Scientist: What surface does this nanobody cover on its target, the UPF0213 protein EF_2693 from Enterococcus faecalis?

The target sequence is MENKKSHYFYVLLCQDGSFYGGYTTEPERRLTEHNSGTGAKYTRLAKRRPVIMIHTEKFETRSEATKAEAAFKKLTRKQKEQYLKTFH

The starting binder is QWQLVESGGGLVQAGGSLRLSCTASGFTISRASMGWYRQTAGNEREWVAFILPNGSIYYADSVKGRFTISRDNAKNTVYLQMNSLKPEDTAVYYCAALTLKRLKISWGQGTPVTVSS

Structure prediction before any mutation:
């Protein structure tokens, strides 16, 4: 069996101070896309770039990673900050 | 006051190497996401490399295998070792930092790197 892909939930801090939560199997490619404006619709706005990665979580399955992403996206700003502090 | 000071830039021939340094003051880098970006005239800053507080390291495809990010927590300094340099690596290189205490990206002043053919 070939190498399994790793599945990541990740969080960016954008230049405007907002958080962006996402899913990827290739964090390096995805971060390049975000910073070049070819990533998500959210980061296509120049005022949100550059972005810096503040958090990643690796999962064995896409389902686990996308569940983490969805859960993070539902949090308030204060809750997002608290969640990130538990990992740092 | 939070400050980042880059050094180590300069003029180098293609195929050569440089090591950039970024020394932080006002915060400890061990709890920070640290990274390097670069910028050429007329373009936005391009991400180059990150190191997260947990030690995870990521590189842009354009530099992978040639550049290495590292940190020395005792010196509160992050490094970018740049090997096998190409003319397209010519840029101003910026150090960036983020901690959860501040939630704002801090930037250094930039250090110019010129790779001549």
């Amino acid at each position: 069996m070939e190498n399994k892909k790793s599945h990541y939930f990740y969080v960016l801090l954008c230049q405007d101070g907002s958080f962006y939560g996402g899913y990827t199997t290739e964090p390096e490619r995805r971060l390049t896309e975000h910073n070049s404006g070819t990533g998500a619709k959210y980061t296509r706005l120049a005022k949100r770039r550059p972005v810096i990665m503040i958090h990643t979580e690796k999962f064995e399955t896409r389902s686990e990673a996308t569940k983490a992403e969805a859960a993070f996206k539902k949090l308030t700003r204060k809750q997002k900050e608290q969640y990130l502090k538990t990992f740092h | 006051q939070w400050q980042l000071v880059e050094s180590g830039g300069g003029l180098v021939q293609a195929g050569g190497s440089l090591r950039l340094s970024c020394t932080a003051s006002g915060f400890t880098i061990s709890r920070a996401s640290m990274g390097w970006y670069r910028q050429t005239a007329g373009n936005e800053r391009e991400w180059v490399a990150f190191i997260l507080p947990n030690g995870s390291i990521y590189y842009a495809d354009s530099v992978k295998g040639r550049f290495t990010i590292s940190r020395d927590n005792a010196k509160n300094t992050v490094y970018l070792q740049m090997n096998s340099l190409k003319p397209e690596d010519t840029a101003v290189y910026y150090c960036a930092a983020l901690t959860l205490k501040r939630l704002k990206i801090s930037w250094g002043q930039g250090t110019p790197v010129t790779v001549s053919s």

Colleague: It covers a stretch of strands and the helices and loops beside them. All structures and effects on binding here come from prediction, not laboratory measurement. Numbering runs sequentially along each chain, without an antibody scheme, and each candidate is compared with the best design so far, the template.

Scientist: Would swapping the template for the p.Tyr58His variant, in CDR2, improve our binder?

Colleague: No, it is a large predicted setback. Binder Tyr58 rests against target Pro27, Glu28, Met53 and Thr56, hydrogen-bonding to the last. With histidine, the binder cannot be placed reliably, so the contacts offer no explanation.

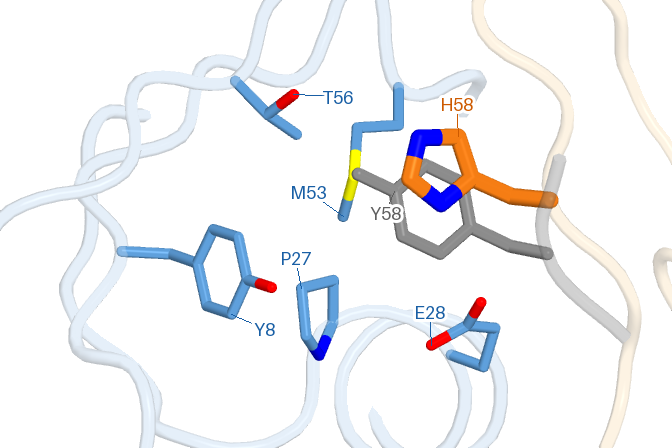
The p.Tyr58His change, with the old side chain gray, the new one orange, and target Pro27, Glu28, Met53 and Thr56 blue. These views use one predicted model apiece and draw its polar contacts as dashes; the text follows the consensus of the predictions, so the two can differ.

Scientist: Explain what p.Ser33Thr, in CDR1, does to binding.

Colleague: It leaves predicted binding about unchanged, so serine stays. Both residues touch target Ile52 and hydrogen-bond to the backbone of target Met53, suggesting that the extra methyl fits but adds little.

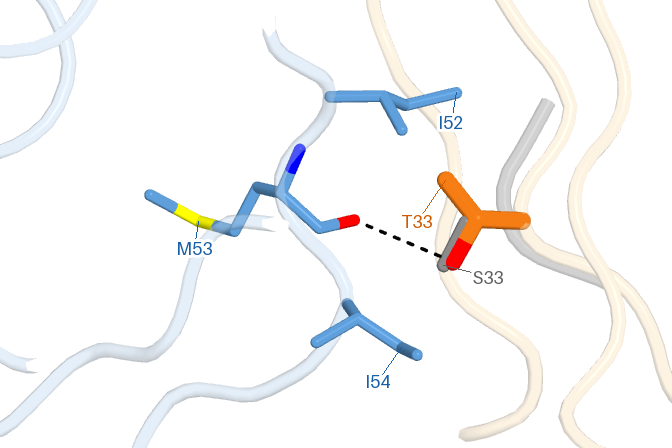
The p.Ser33Thr change beside target Ile52, Met53 and Ile54.

Scientist: Would p.Leu103Phe, in CDR3, make the binder better?

Colleague: Probably, yes: it is predicted to be slightly better and becomes the template. The ring keeps leucine's contacts with target Phe19 and Glu81 and also reaches target Leu84 and Lys85. It may fill this partly hydrophobic patch a little better.

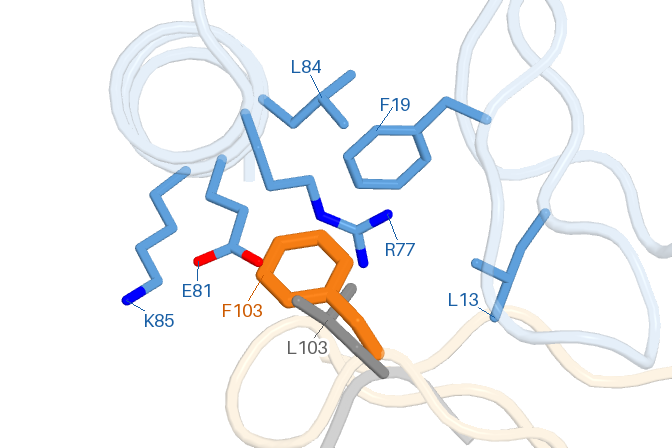
The p.Leu103Phe change with target Phe19, Glu81, Leu84 and Lys85.

Scientist: Is p.Ser33Thr with p.Leu100Ile, in CDR3, predicted to strengthen or weaken binding?

Colleague: Neither; predicted binding stays about the same, and the template stands. Binder Thr33 preserves serine's contacts, while Ile100 stays against target Lys85 and His88 but loses target Leu84. These conservative changes seem merely tolerated.

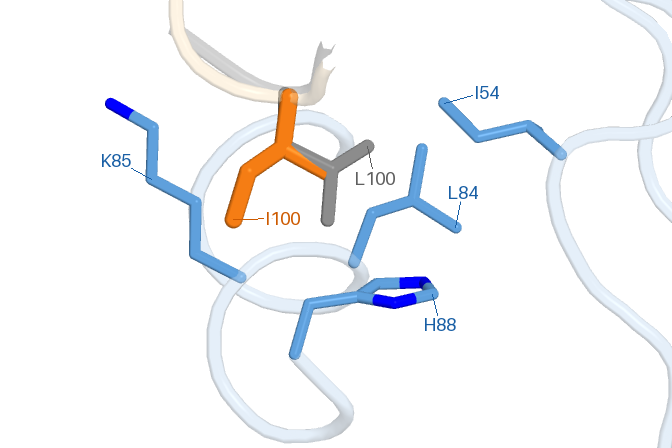
The p.Leu100Ile change near target Ile54, Leu84, Lys85 and His88.

Scientist: State how p.Lys101Pro, in CDR3, alters the interaction.

Colleague: The modelled interaction is enhanced, and proline is carried forward. The lysine has no stable partner, and proline only grazes target Lys85. Elsewhere, binder Arg31 gains contact with target His88, and binder Ser33 shifts its hydrogen bond from target Met53 to His88. Proline restricts the backbone, so it may help by shaping the loop.

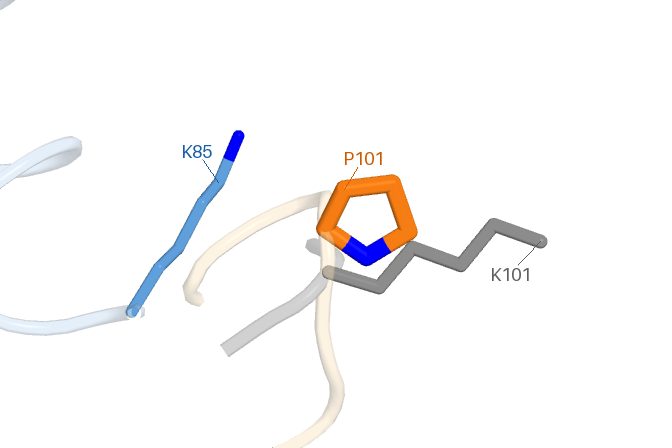
The p.Lys101Pro change beside target Lys85.

Scientist: How does a candidate with p.Arg31Leu in CDR1 and p.Leu52Tyr in CDR2 fare?

Colleague: It fares far worse in the prediction and is dropped. Binder Arg31 lies against target His88 and hydrogen-bonds to its backbone, whereas leucine finds no lasting contact. At binder position 52, tyrosine keeps target Ile54 but trades target Thr56 for Met53, bonding to that backbone. Either the lost arginine or the bulkier ring could be responsible.

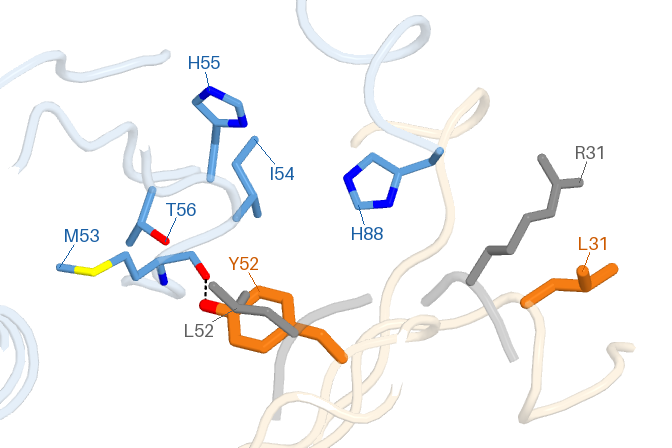
The p.Leu52Tyr and p.Arg31Leu changes with target Met53, Ile54, Thr56 and His88.

Scientist: Would adopting p.Pro53Arg in CDR2 and p.Leu98Gly in CDR3 improve on the template?

Colleague: Yes, it is a slight predicted improvement, and both are kept. Binder Pro53 leans on target His88, while arginine hydrogen-bonds to the backbones of target Ile54 and Leu84. Binder Leu98 presses on target Ile54 and His88, while glycine only skims target Leu13, Ile52 and Ile54. The new bonds may outweigh the lost packing, but neither change is seen alone.

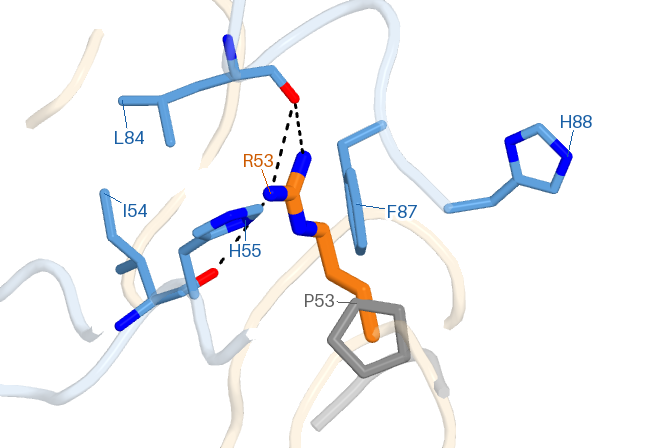
The p.Pro53Arg change among target Ile54, Leu84, Phe87 and His88.

Scientist: Is p.Tyr58Glu with p.Phe103Leu predicted to strengthen or weaken binding?

Colleague: It is predicted to weaken it, so the template stays. Binder Glu58 loses tyrosine's contacts with target Pro27 and Thr56 and puts a negative charge beside target Glu28. Binder Leu103 gives up target Leu84 and Lys85. Repulsion and the return to leucine may both contribute.

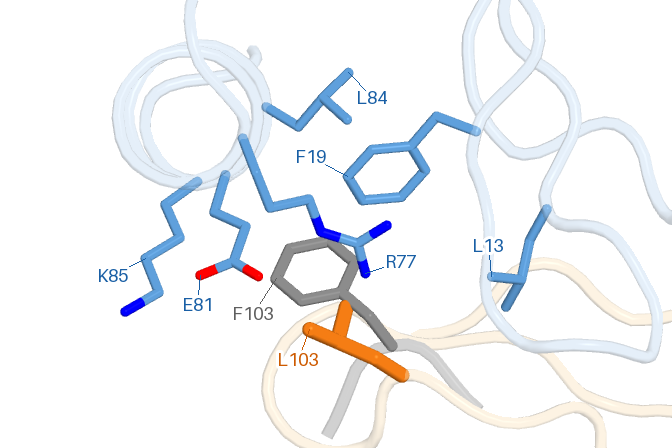
The p.Phe103Leu change with target Phe19, Glu81, Leu84 and Lys85.

Scientist: State how p.Tyr58Leu alters the interaction.

Colleague: The computed interaction is enhanced, making this the template. Leucine keeps only target Glu28, losing Pro27 and Thr56, so its own contacts don't explain the gain. Binder Asn54 now hydrogen-bonds to target Thr56, which suggests that CDR2 settles differently.

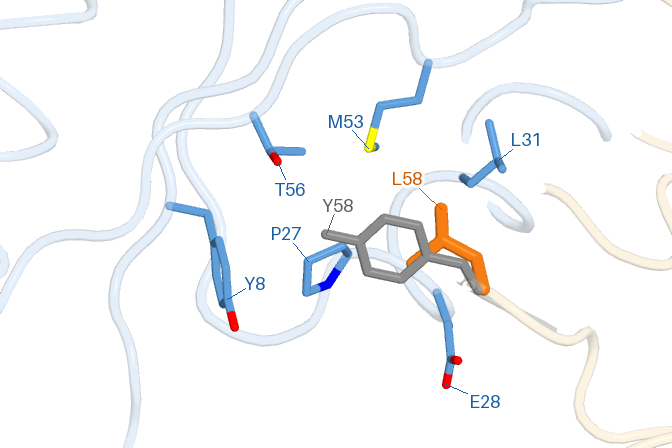
The p.Tyr58Leu change near target Pro27, Glu28, Met53 and Thr56.

Scientist: Briefly, how does p.Thr28Ser, in the binder's CDR1, fare against the template?

Colleague: It is predicted to fare about equally and is not kept. Neither side chain holds a contact with the target. Binder Ser33 loses its hydrogen bond to target Met53, among other shifts, at no apparent net cost.

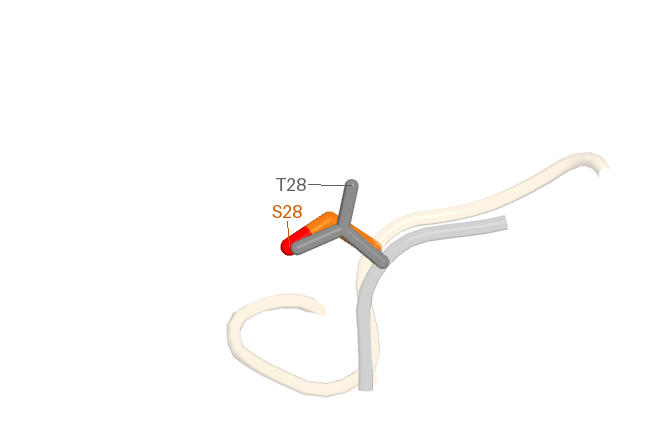
The p.Thr28Ser change, with no target residue close enough to draw.

Scientist: Would swapping the template for the p.Phe103Met variant improve things?

Colleague: No, the prediction is a lateral move, so phenylalanine stays. Methionine touches target Phe19 and Glu81 but misses Leu84 and Lys85, just as leucine does. Those extra contacts therefore seem dispensable, and cannot fully explain phenylalanine's edge over leucine.

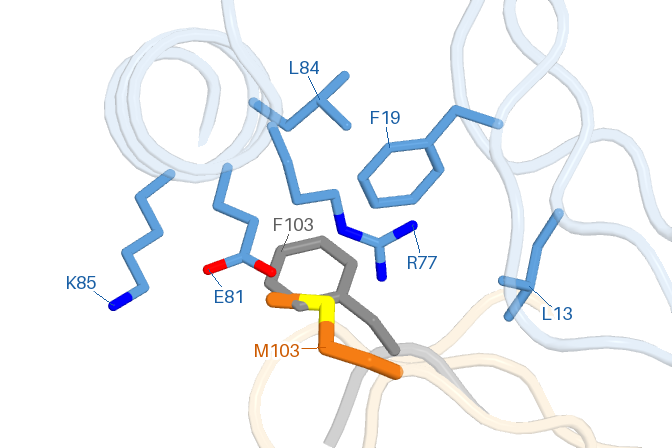
The p.Phe103Met change beside target Phe19, Glu81, Leu84 and Lys85.

Scientist: Explain what p.Ser33Thr, p.Leu58His and p.Leu100Ile together do to binding.

Colleague: They leave expected binding about unchanged, and none is adopted. Binder Thr33 keeps the bond to target Met53 and adds packing against that residue and target Ile52. Binder His58 adds a hydrogen bond to leucine's contact with target Glu28, and binder Ile100 settles on target Lys85, which leucine only brushes. Histidine's earlier penalty may depend on its surroundings, or be offset here.

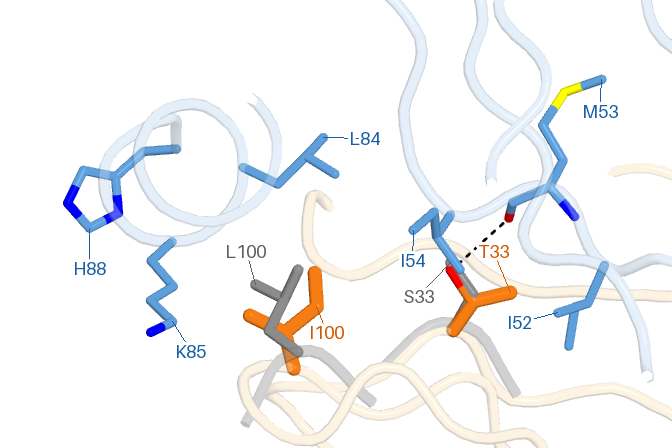
The p.Ser33Thr and p.Leu100Ile changes with target Ile52, Met53, Ile54 and Lys85.

Scientist: Would p.Ser33Phe make the binder better?

Colleague: Probably not; it looks far worse in the prediction, and serine remains. Phenylalanine still touches target Ile54 but lacks the hydroxyl to bond with target Met53's backbone. Other candidates lose that bond harmlessly, so bulk against the strand is the likelier problem.

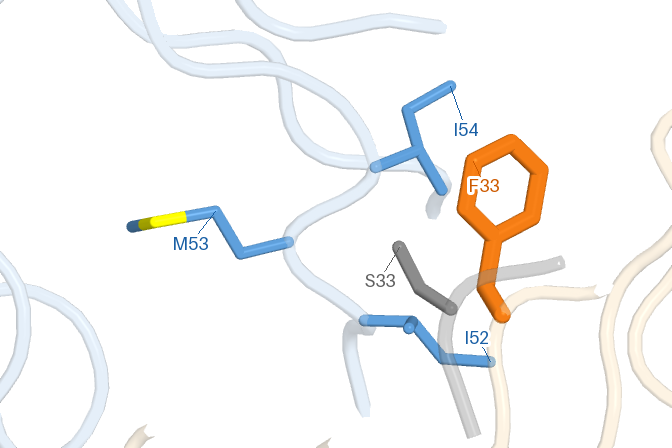
The p.Ser33Phe change beside target Ile52, Met53 and Ile54.

Scientist: Is p.Leu58Arg with p.Ala97Met, in CDR3, predicted to strengthen or weaken binding?

Colleague: It is predicted to weaken it, and both are dropped. Where leucine simply touches target Glu28, arginine forms a salt bridge, also meeting target Pro27 and hydrogen-bonding to target Tyr8. Binder residue 97 hardly reaches target Ile52 either way. Hydrogen bonds from binder Ser33 to target Met53 and binder Tyr37 to target Asn35 disappear, so either larger side chain may disturb the wider fit.

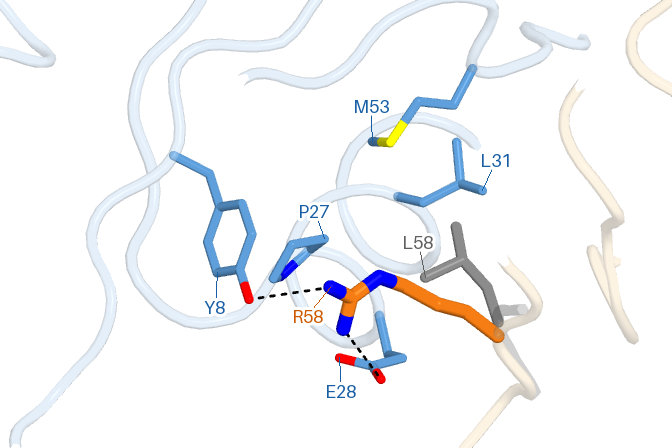
The p.Leu58Arg change near target Tyr8, Pro27 and Glu28.

Scientist: State how p.Thr99His, p.Leu100Ile and p.Lys104Arg, all in CDR3, alter the interaction.

Colleague: The predicted interaction is enhanced, and all three are kept. Binder Ile100 sits against target Ile54 and Lys85, where leucine only brushes target Leu84, Lys85 and His88. Binder His99 grazes target Leu13, where threonine has no settled contact, and binder Arg104 touches it as lightly as lysine does. Packing may be snugger, but isoleucine also appears in neutral candidates, so the credit belongs to the group.

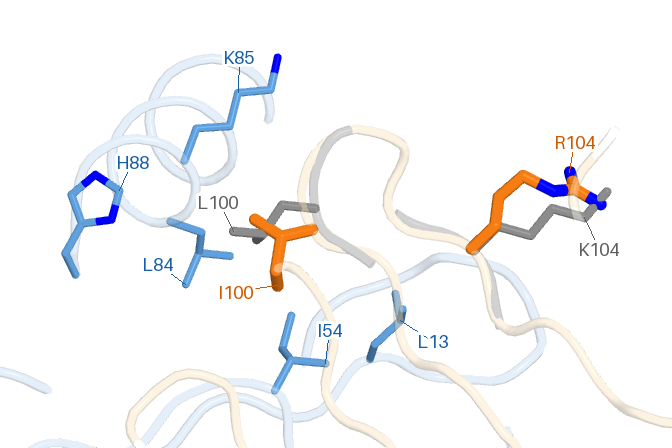
The p.Leu100Ile and p.Lys104Arg changes with target Leu13, Ile54, Leu84 and Lys85.

Scientist: Which design is best overall?

Colleague: That last candidate, which carries p.Pro53Arg, p.Tyr58Leu, p.Leu98Gly, p.Thr99His, p.Leu100Ile, p.Lys101Pro, p.Leu103Phe and p.Lys104Arg. It is predicted to be far better than the start, with a confidently modelled interface.

Its sequence is QWQLVESGGGLVQAGGSLRLSCTASGFTISRASMGWYRQTAGNEREWVAFILRNGSILYADSVKGRFTISRDNAKNTVYLQMNSLKPEDTAVYYCAAGHIPRFRISWGQGTPVTVSS

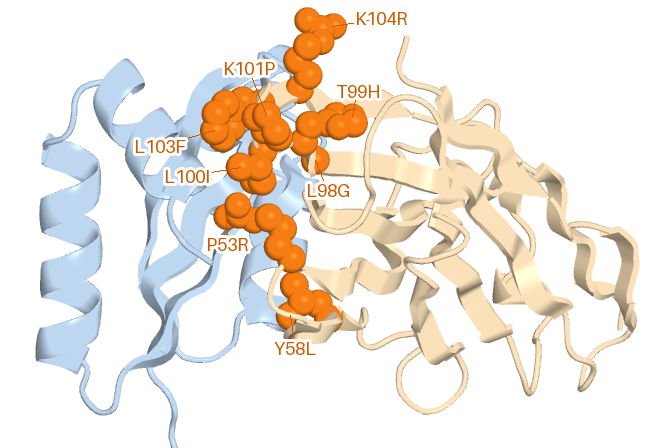
The whole final complex, with the target pale blue, the binder pale orange and side chains that differ from the start as orange spheres.

Scientist: So what does this target want from a binder?

Colleague: The predictions favor hydrophobic cover over target Leu13, Phe19, Ile52, Ile54 and Leu84, supplied by binder Phe50, Ile100, Phe103 and Ile105, with methionine an alternative at 103. Polar side chains at binder Ser33, Tyr37 and Arg53 bond to the target's backbone. In the binder's framework, which no candidate varies, Trp47 and Trp107 add packing, while Glu44 and Lys64 pair with target Arg49 and Glu28 respectively.

On the binder, the predictions also favor a small side chain at 33, leucine at 58 and proline at 101. They argue against a bulky ring at 33 and, depending on context, histidine at 58. Charge at 58, and leucine at 31 with tyrosine at 52, also look best avoided, though that evidence comes only from combined changes.